Editing an antibody Fv against a PqqD family protein

The starting design is an antibody Fv that sits against helices and an adjoining acidic loop of its target, a PqqD family protein from the FCB group. All structures and binding outcomes here are computed, not measured.

Target sequence: MKPKSNLRLRKIGRQYMIVNTRQENVDLSDVFTLNETAAGLWQQMIQGTTAPEELADWLCEIYEVDRETALQDVKKQLAQWKAYGLID

Starting design: VH: EVQLVQSGAEVKKPGSSVKVSCKASGYNSTILALSWVRQAPGQGLEWMGVIYVTIDTTNYAQKFQGRVTITADESTSTAYMELSSLRSEDTAVYYCARRQASDGEMAMYWGQGTLVTVSS VL: NFMLTQPHSVSESPGKTVTISCTRSSGNIGSSIVQWYQQRPGSAPTTVIYETTKRPSGVPDRFSGSIDSSSNSASLTISGLKTEDEADYYCQSYDRSLGIRVFGGGTKLTVL

The predicted pose of the binder on its target:
């Protein structure tokens, strides 16, 4: 399970967005907006950390959340990204 | 084993600044987030702020906003805390601390502390 | 944000059990994890409880953590007290909405 190679994370103002880089111009219909936490998870996946358990550990080190809650949040986020076609 | 090793004790005059370092070393030295906590003599632990290295964000306790700057250098696995406009009440031991996954545990790990003495 | 209130000091004899409370002033104690640190004189704190109830390797099983929703508090319980347990103990929690860490005022444990 990994981010699709044509997608890139961009910070635009105070928001984070996943954009499709196969087009010369960014089409706003091709963007997916992320909050800070989700952007951090996406960045970890781009760096090669894709196991839900490792992503949960990352959340726990950052936000002082218990591991069971972090793992549930990661699994929900990955399911949403997979459903939207952002990860394989 | 992850170790947090801090710079040595410092003596400073009022009105000056101090910059304390905290180096992560050992098997997994990558710093993801790191807090600074201080303790005045005979007093409790006081959280100062945190740096989130991978998202380049800091969050400071309101008491220290405007006087503290927390930074990190990923290439050396080192975090820094700089406190400016020092006063005698800033005399304290300064600790770095972070949660770290190790052997299925997520405990907080602390540096050894750095004594900063502010005196005229 | 919230405060964490601990008794200033507690004392008990070797072999007995002591409980150190940590009361949260607003919001629910169970909404964030609670961690407990032991600090001996002249030393850095070390973790005795993380994620409210868990012990790191090397911490004796006579140390335990719990929460009580009715009193909005967390507790550190040390059974079979030993003289080496004499230390300051701090609770710590996390305000997720503000991204800040909150420490209790600390409790001096004396083992007589």
């Amino acid at each position: 399970m990994k981010p699709k190679s044509n997608l890139r994370l961009r910070k635009i103002g105070r928001q984070y967005m996943i954009v499709n880089t196969r087009q010369e111009n960014v089409d706003l219909s091709d963007v997916f907006t992320l909050n800070e936490t989700a952007a951090g998870l996406w960045q970890q996946m781009i760096q090669g950390t894709t196991a839900p358990e490792e992503l949960a550990d990352w959340l726990c080190e950052i936000y002082e959340v218990d591991r069971e809650t972090a793992l549930q949040d990661v699994k929900k986020q990955l399911a949403q990204w997979k459903a939207y076609g952002l990860i394989d | 084993e992850v170790q947090l090793v801090q710079s040595g004790a410092e003596v400073k005059k009022p009105g000056s600044s101090v910059k304390v370092s905290c180096k992560a070393s050992g098997y997994n030295s990558t710093i993801l987030a790191l807090s600074w906590v201080r303790q005045a003599p005979g007093q409790g632990l006081e959280w100062m702020g945190v740096i989130y290295v991978t998202i380049d964000t800091t969050n400071y306790a309101q008491k220290f906003q405007g006087r503290v700057t927390i930074t990190a250098d990923e290439s050396t696995s080192t975090a820094y805390m700089e406190l400016s406009s020092l006063r005698s009440e800033d005399t304290a031991v300064y600790y770095c601390a972070r949660r770290q996954a190790s052997d299925g545990e997520m405990a907080m790990y602390w540096g050894q502390g750095t004594l900063v003495t502010v005196s005229s | 944000n919230f405060m964490l209130t601990q008794p200033h000091s507690v004392s008990e004899s070797p072999g007995k059990t002591v409980t150190i409370s940590c009361t949260r002033s607003s919001g629910n104690i169970g909404s964030s994890i609670v961690q407990w640190y032991q600090q001996r004189p002249g030393s850095a704190p070390t973790t005795v409880i993380y994620e409210t109830t868990k012990r790191p390797s090397g911490v004796p099983d006579r140390f335990s953590g719990s929460i009580d929703s009715s009193s909005n508090s967390a507790s550190l319980t040390i059974s079979g007290l030993k003289t080496e347990d004499e230390a300051d103990y701090y609770c710590q929690s996390y305000d997720r909405s503000l991204g800040i860490r909150v420490f209790g005022g600390g409790t001096k444990l004396t083992v007589l």

Numbering runs sequentially along each chain. Binder residues are marked HC (heavy chain) or LC (light chain), and unmarked residues are the target's.

HC Leu32, HC Ala33 and HC Tyr52 cover a helical patch formed by Trp58, Glu61 and Ile62. HC Arg99 and LC Arg101 hydrogen-bond to the target backbone and, with LC Gln92, surround Glu64 in the loop. Each candidate is built on the baseline, the best design so far.

1. HC arginine 99 to tyrosine and LC arginine 101 to tyrosine give weaker predicted binding. In the baseline, HC Arg99 hydrogen-bonds to the backbone of Cys60 and Val65, while LC Arg101 forms a salt bridge with Glu64. The candidate cannot be placed reliably, so lost charge pairing is only a plausible cause.

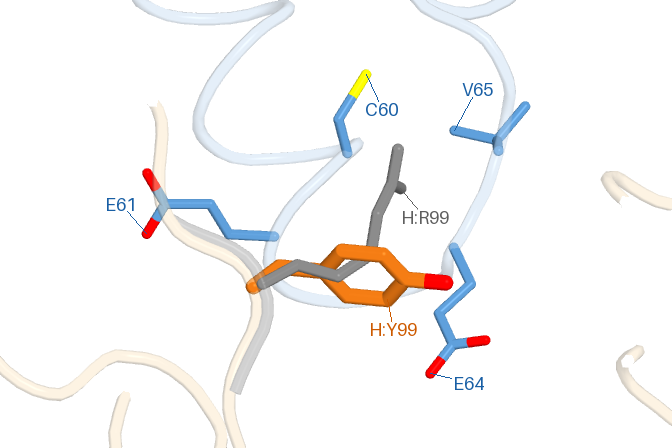
HC arginine 99 to tyrosine is overlaid on the baseline pose near Cys60, Glu64 and Val65, with the old side chain gray, the new one orange and target residues blue. In every panel, a dashed line is a polar contact in that particular model; the text follows the consensus of the predictions, so the two can differ.

2. With HC alanine 33 to arginine, LC tyrosine 94 to lysine and LC arginine 101 to asparagine, predicted binding is weaker. The edits alter residues that touch Ile62, Tyr63 and Glu64 and remove the charge paired with Glu64. No dependable pose emerges, and no single edit can be blamed.

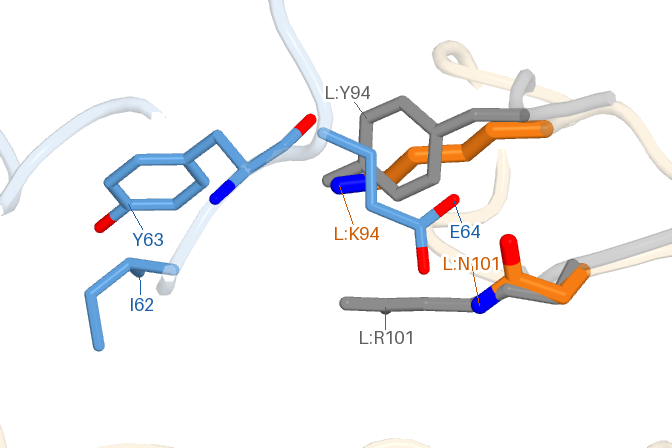
LC tyrosine 94 to lysine and LC arginine 101 to asparagine are overlaid on the baseline pose beside Ile62, Tyr63 and Glu64.

3. This candidate combines HC arginine 99 to valine, HC alanine 101 to histidine and LC glutamine 92 to histidine. Predicted binding weakens. In the baseline, HC Ala101 rests against Asp57 and LC Gln92 hydrogen-bonds to Glu64. The new contacts are uncertain, although a valine side chain cannot supply the hydrogen bonds of HC Arg99.

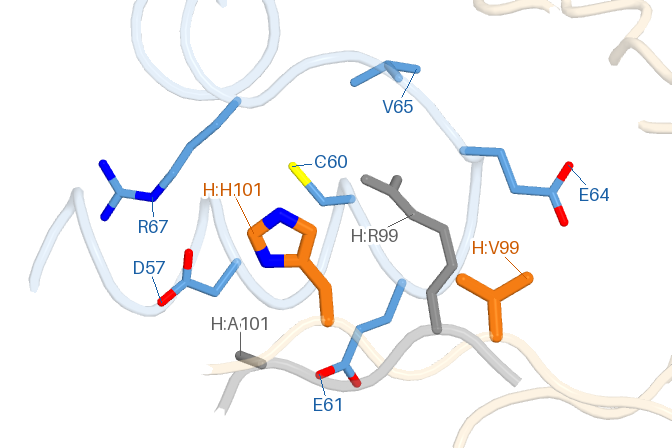
HC arginine 99 to valine and HC alanine 101 to histidine appear with Asp57, Cys60, Glu61 and Glu64.

4. HC leucine 32 to tyrosine, HC threonine 54 to isoleucine and HC glutamine 100 to asparagine leave predicted binding about the same. Where HC Thr54 only grazes the target, HC Ile54 nestles against Gln43, Gln44, Gln47 and Trp58. HC Tyr32 keeps the leucine's contact with Trp58 but loses Glu61. Gains and losses may cancel, and the baseline stands.

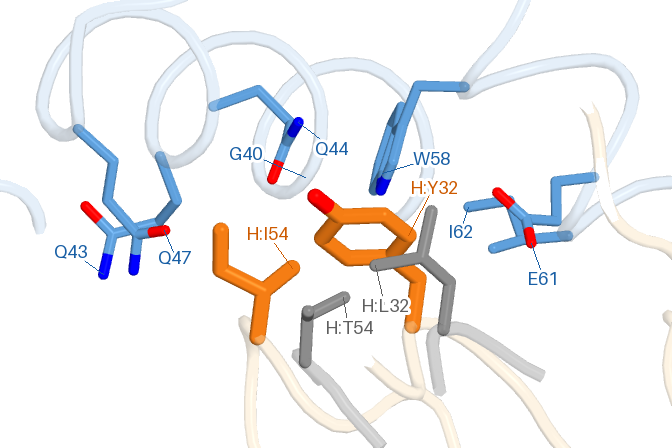
HC threonine 54 to isoleucine and HC leucine 32 to tyrosine are shown with Gln43, Gln44, Gln47, Trp58 and Glu61.

5. After HC tyrosine 52 to isoleucine and HC methionine 106 to glutamate, predicted binding is essentially unchanged. HC Ile52 keeps the contact with Ile62 and adds Tyr63. HC Glu106 retains only the methionine's packing against Cys60 and brings a negative charge near Asp57, possibly offsetting a gain. Neither edit is kept.

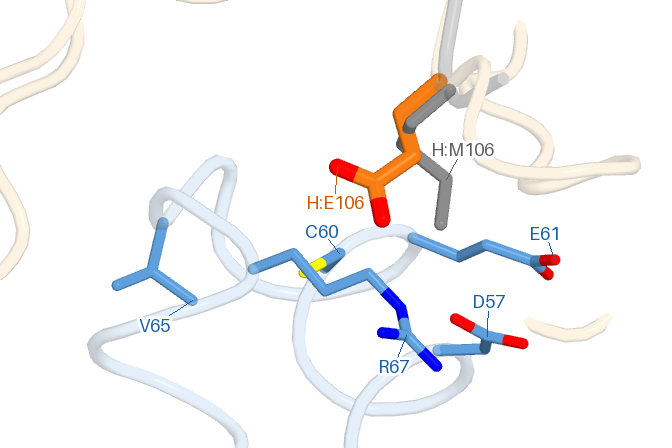
HC methionine 106 to glutamate is shown among Asp57, Cys60, Glu61 and Arg67.

6. HC tyrosine 52 to serine, LC glutamine 92 to methionine and LC arginine 101 to glutamine weaken predicted binding. They remove a ring resting on Ile62, along with a hydrogen-bonding amide and a positive charge beside Glu64. Any of these losses could matter, but the modelled placement is too uncertain to say.

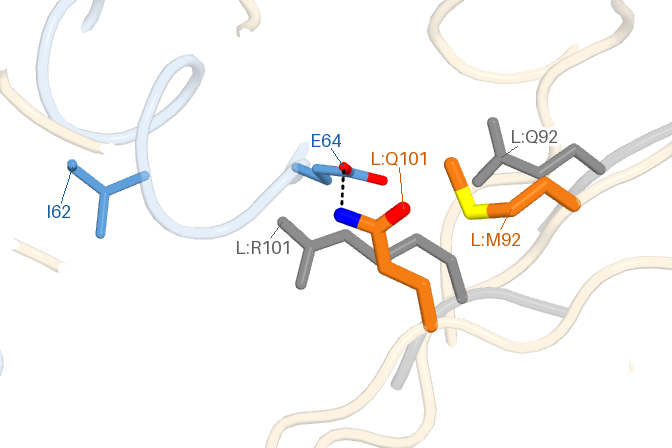
LC arginine 101 to glutamine and LC glutamine 92 to methionine appear beside Ile62 and Glu64.

7. The edits are HC glutamine 100 to asparagine and LC arginine 96 to phenylalanine, and predicted binding is weaker. HC Gln100 only brushes Glu61, whereas LC Arg96 forms a salt bridge with Asp73 that phenylalanine cannot make. That loss is a possible cause, though no trustworthy pose supports it.

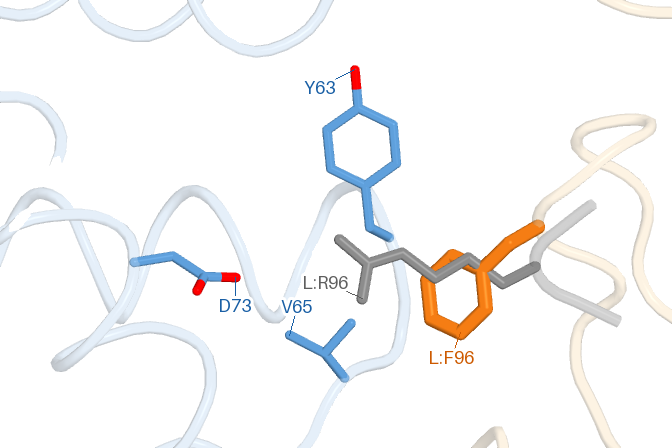
LC arginine 96 to phenylalanine is drawn with Tyr63, Val65 and Asp73.

8. HC tyrosine 52 to isoleucine and HC aspartate 103 to tyrosine give stronger predicted binding, and both enter the baseline. The contacts do not explain why: HC residue 52 lies against Ile62 before and after, and HC residue 103 has no lasting contact in either form. Removing a negative charge from CDR-H3 may suit this acidic surface, but neither edit is tested alone.

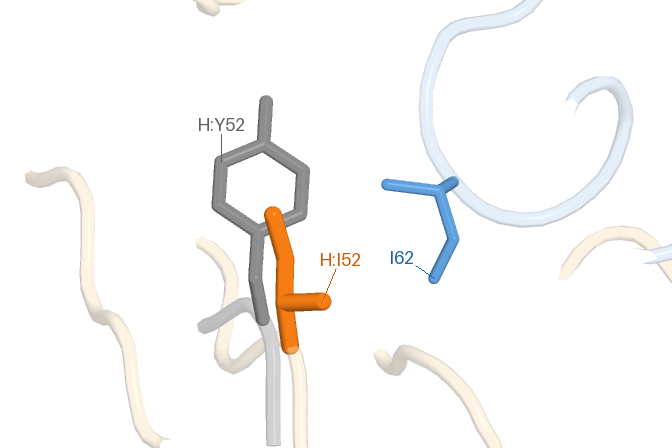
HC tyrosine 52 to isoleucine is shown beside Ile62.

9. With HC arginine 99 to lysine, HC glutamine 100 to asparagine and LC isoleucine 33 to proline, predicted binding weakens. HC Lys99 gains a salt bridge with Glu64 but bonds to the backbone of Tyr63 instead of Cys60. LC Pro33 keeps the isoleucine's partners, while packing against Trp58, Glu61 and Tyr63 is lost elsewhere. Positive charge alone may not replace arginine's shape.

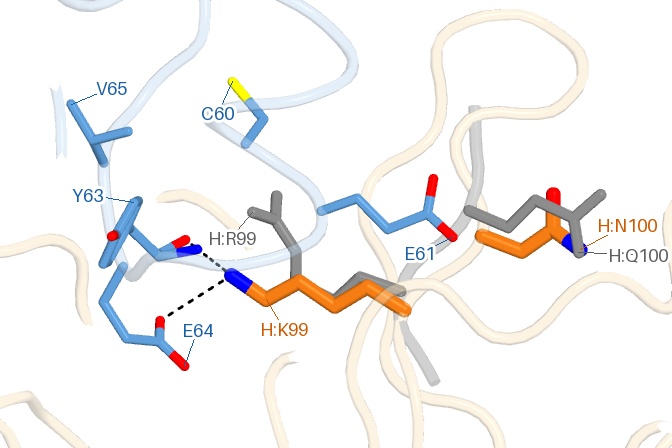
HC arginine 99 to lysine and HC glutamine 100 to asparagine appear with Cys60, Glu61, Tyr63 and Glu64.

10. This candidate pairs LC serine 32 to glutamine with LC glycine 99 to lysine. Predicted binding is weaker. Neither original residue has a steady target contact. LC Gln32 now skims Glu64, and LC Lys99 touches Tyr63 and forms a salt bridge with Glu36. These gains leave the outcome unexplained; CDR-L3 may need glycine's backbone freedom.

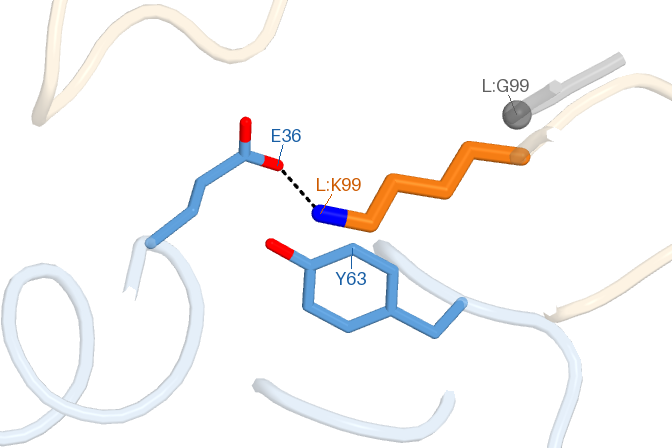
LC glycine 99 to lysine is drawn with Glu36 and Tyr63.

11. HC isoleucine 55 to leucine, HC alanine 101 to tyrosine and LC serine 32 to glutamine make little difference to predicted binding. HC Leu55 still meets Glu36, HC Tyr101 extends the packing to Cys60 and Glu61, and LC Gln32 finds no steady partner. HC Leu32 and HC Met106 lose contacts, perhaps an even trade. The baseline stays.

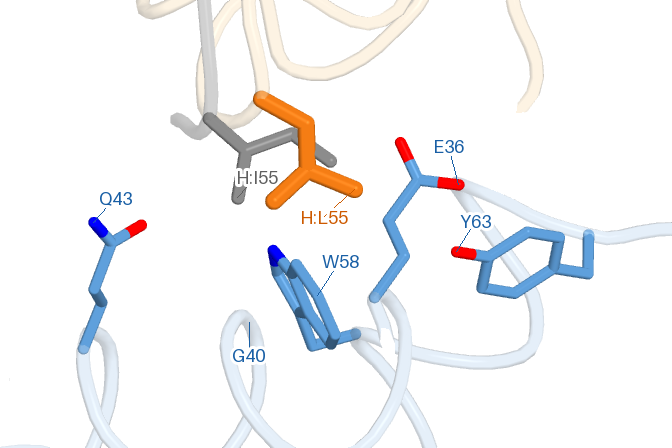
HC isoleucine 55 to leucine appears with Glu36, Gly40, Gln43, Trp58 and Tyr63.

12. With HC isoleucine 31 to lysine, HC threonine 54 to isoleucine and HC serine 102 to threonine, predicted binding is much stronger, and all three carry forward. From a previously idle position, HC Lys31 hydrogen-bonds to Gln44 and Thr49. HC Ile54 trades a hydrogen bond to Trp58 for packing against Gln43, Gln44, Gln47 and Trp58, while HC Thr102 makes no steady contact. Nearby, HC Thr30 gains a hydrogen bond to Gln47. Broader coverage of this helix probably outweighs contacts lost at Trp58 and Ile62. HC Ile54 cannot take sole credit, since it brings no net gain in candidate 4.

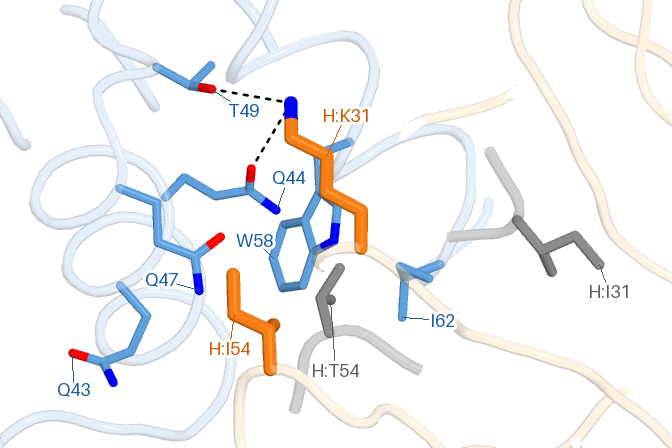
HC threonine 54 to isoleucine and HC isoleucine 31 to lysine are shown with Gln43, Gln44, Gln47, Thr49 and Trp58.

13. After HC methionine 106 to phenylalanine and LC tyrosine 94 to phenylalanine, predicted binding holds about level. HC Phe106 adds contacts with Asp57 and Arg67, while HC Ile54 loses Trp58. LC Phe94 still lies against Tyr63 and Glu64, suggesting that the lost hydroxyl matters little. Neither edit is adopted.

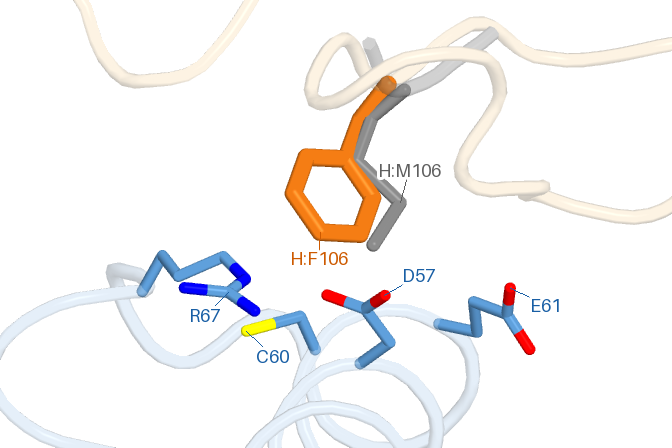
HC methionine 106 to phenylalanine is drawn among Asp57, Cys60, Glu61 and Arg67.

14. HC arginine 98 to leucine and LC glutamate 51 to methionine make predicted binding much weaker. HC Leu98 gives up a salt bridge with Glu61. LC Met51 touches Cys60 and removes a like charge near Asp66, but forfeits a hydrogen bond to the Arg67 backbone. HC Arg99 also loses its bond to Cys60. These losses seem to outweigh new contacts, including its salt bridge with Glu64.

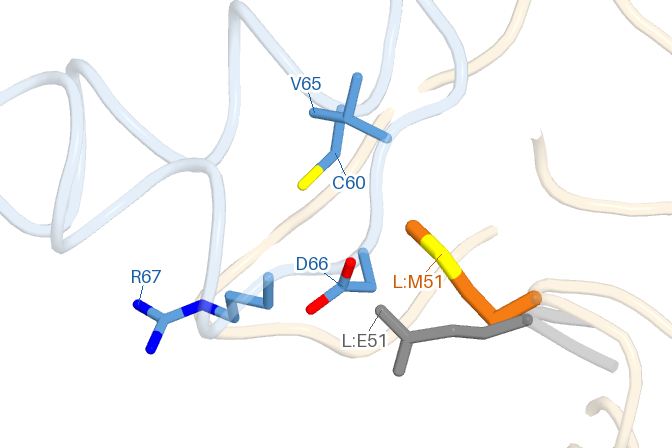
LC glutamate 51 to methionine appears with Cys60, Val65, Asp66 and Arg67.

15. The edits are HC arginine 99 to tryptophan and LC arginine 101 to asparagine, and predicted binding is far weaker. HC Trp99 still touches Glu61 and Glu64, and LC Asn101 hydrogen-bonds to Glu64. However, the arginines' bonds to the backbone of Cys60 and Glu61 are gone, as is the Glu64 salt bridge. Neutral contacts appear to be poor substitutes here.

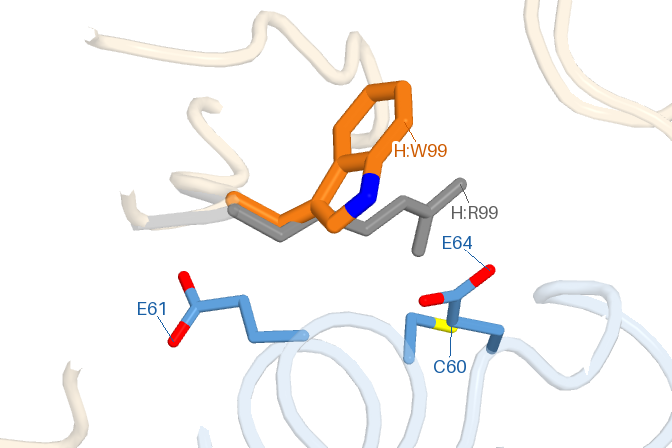
HC arginine 99 to tryptophan is shown with Cys60, Glu61 and Glu64.

Candidate 12 is the best overall, with a confidently modelled interface and much stronger predicted binding than the start. It carries HC Ile52 and HC Tyr103 from candidate 8, plus HC Lys31, HC Ile54 and HC Thr102. The light chain is unchanged.

Final design: VH: EVQLVQSGAEVKKPGSSVKVSCKASGYNSTKLALSWVRQAPGQGLEWMGVIIVIIDTTNYAQKFQGRVTITADESTSTAYMELSSLRSEDTAVYYCARRQATYGEMAMYWGQGTLVTVSS VL: NFMLTQPHSVSESPGKTVTISCTRSSGNIGSSIVQWYQQRPGSAPTTVIYETTKRPSGVPDRFSGSIDSSSNSASLTISGLKTEDEADYYCQSYDRSLGIRVFGGGTKLTVL

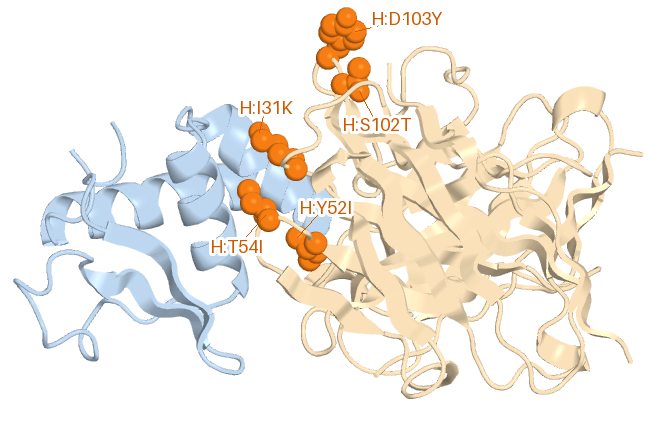
The final complex shows the target in pale blue, the binder in pale orange and side chains that differ from the start as orange spheres.

Against this target, the predictions favor arginines at HC 98, HC 99 and LC 101, where they meet Glu61, Glu64 and the nearby backbone, supported by amides at LC 35 and LC 92. Around this polar core, they favor branched hydrophobic side chains at HC 52 and HC 54, facing Ile62 and Trp58, and a long hydrogen-bond donor at HC 31, reaching Gln44 and Thr49. An aromatic ring at LC 94 and a hydrophobic side chain at HC 106 supply further packing. These preferences are inferred from combined edits. The predictions argue against replacing the core arginines, even with lysine at HC 99, and against adding bulk or peripheral salt bridges merely to gain contacts.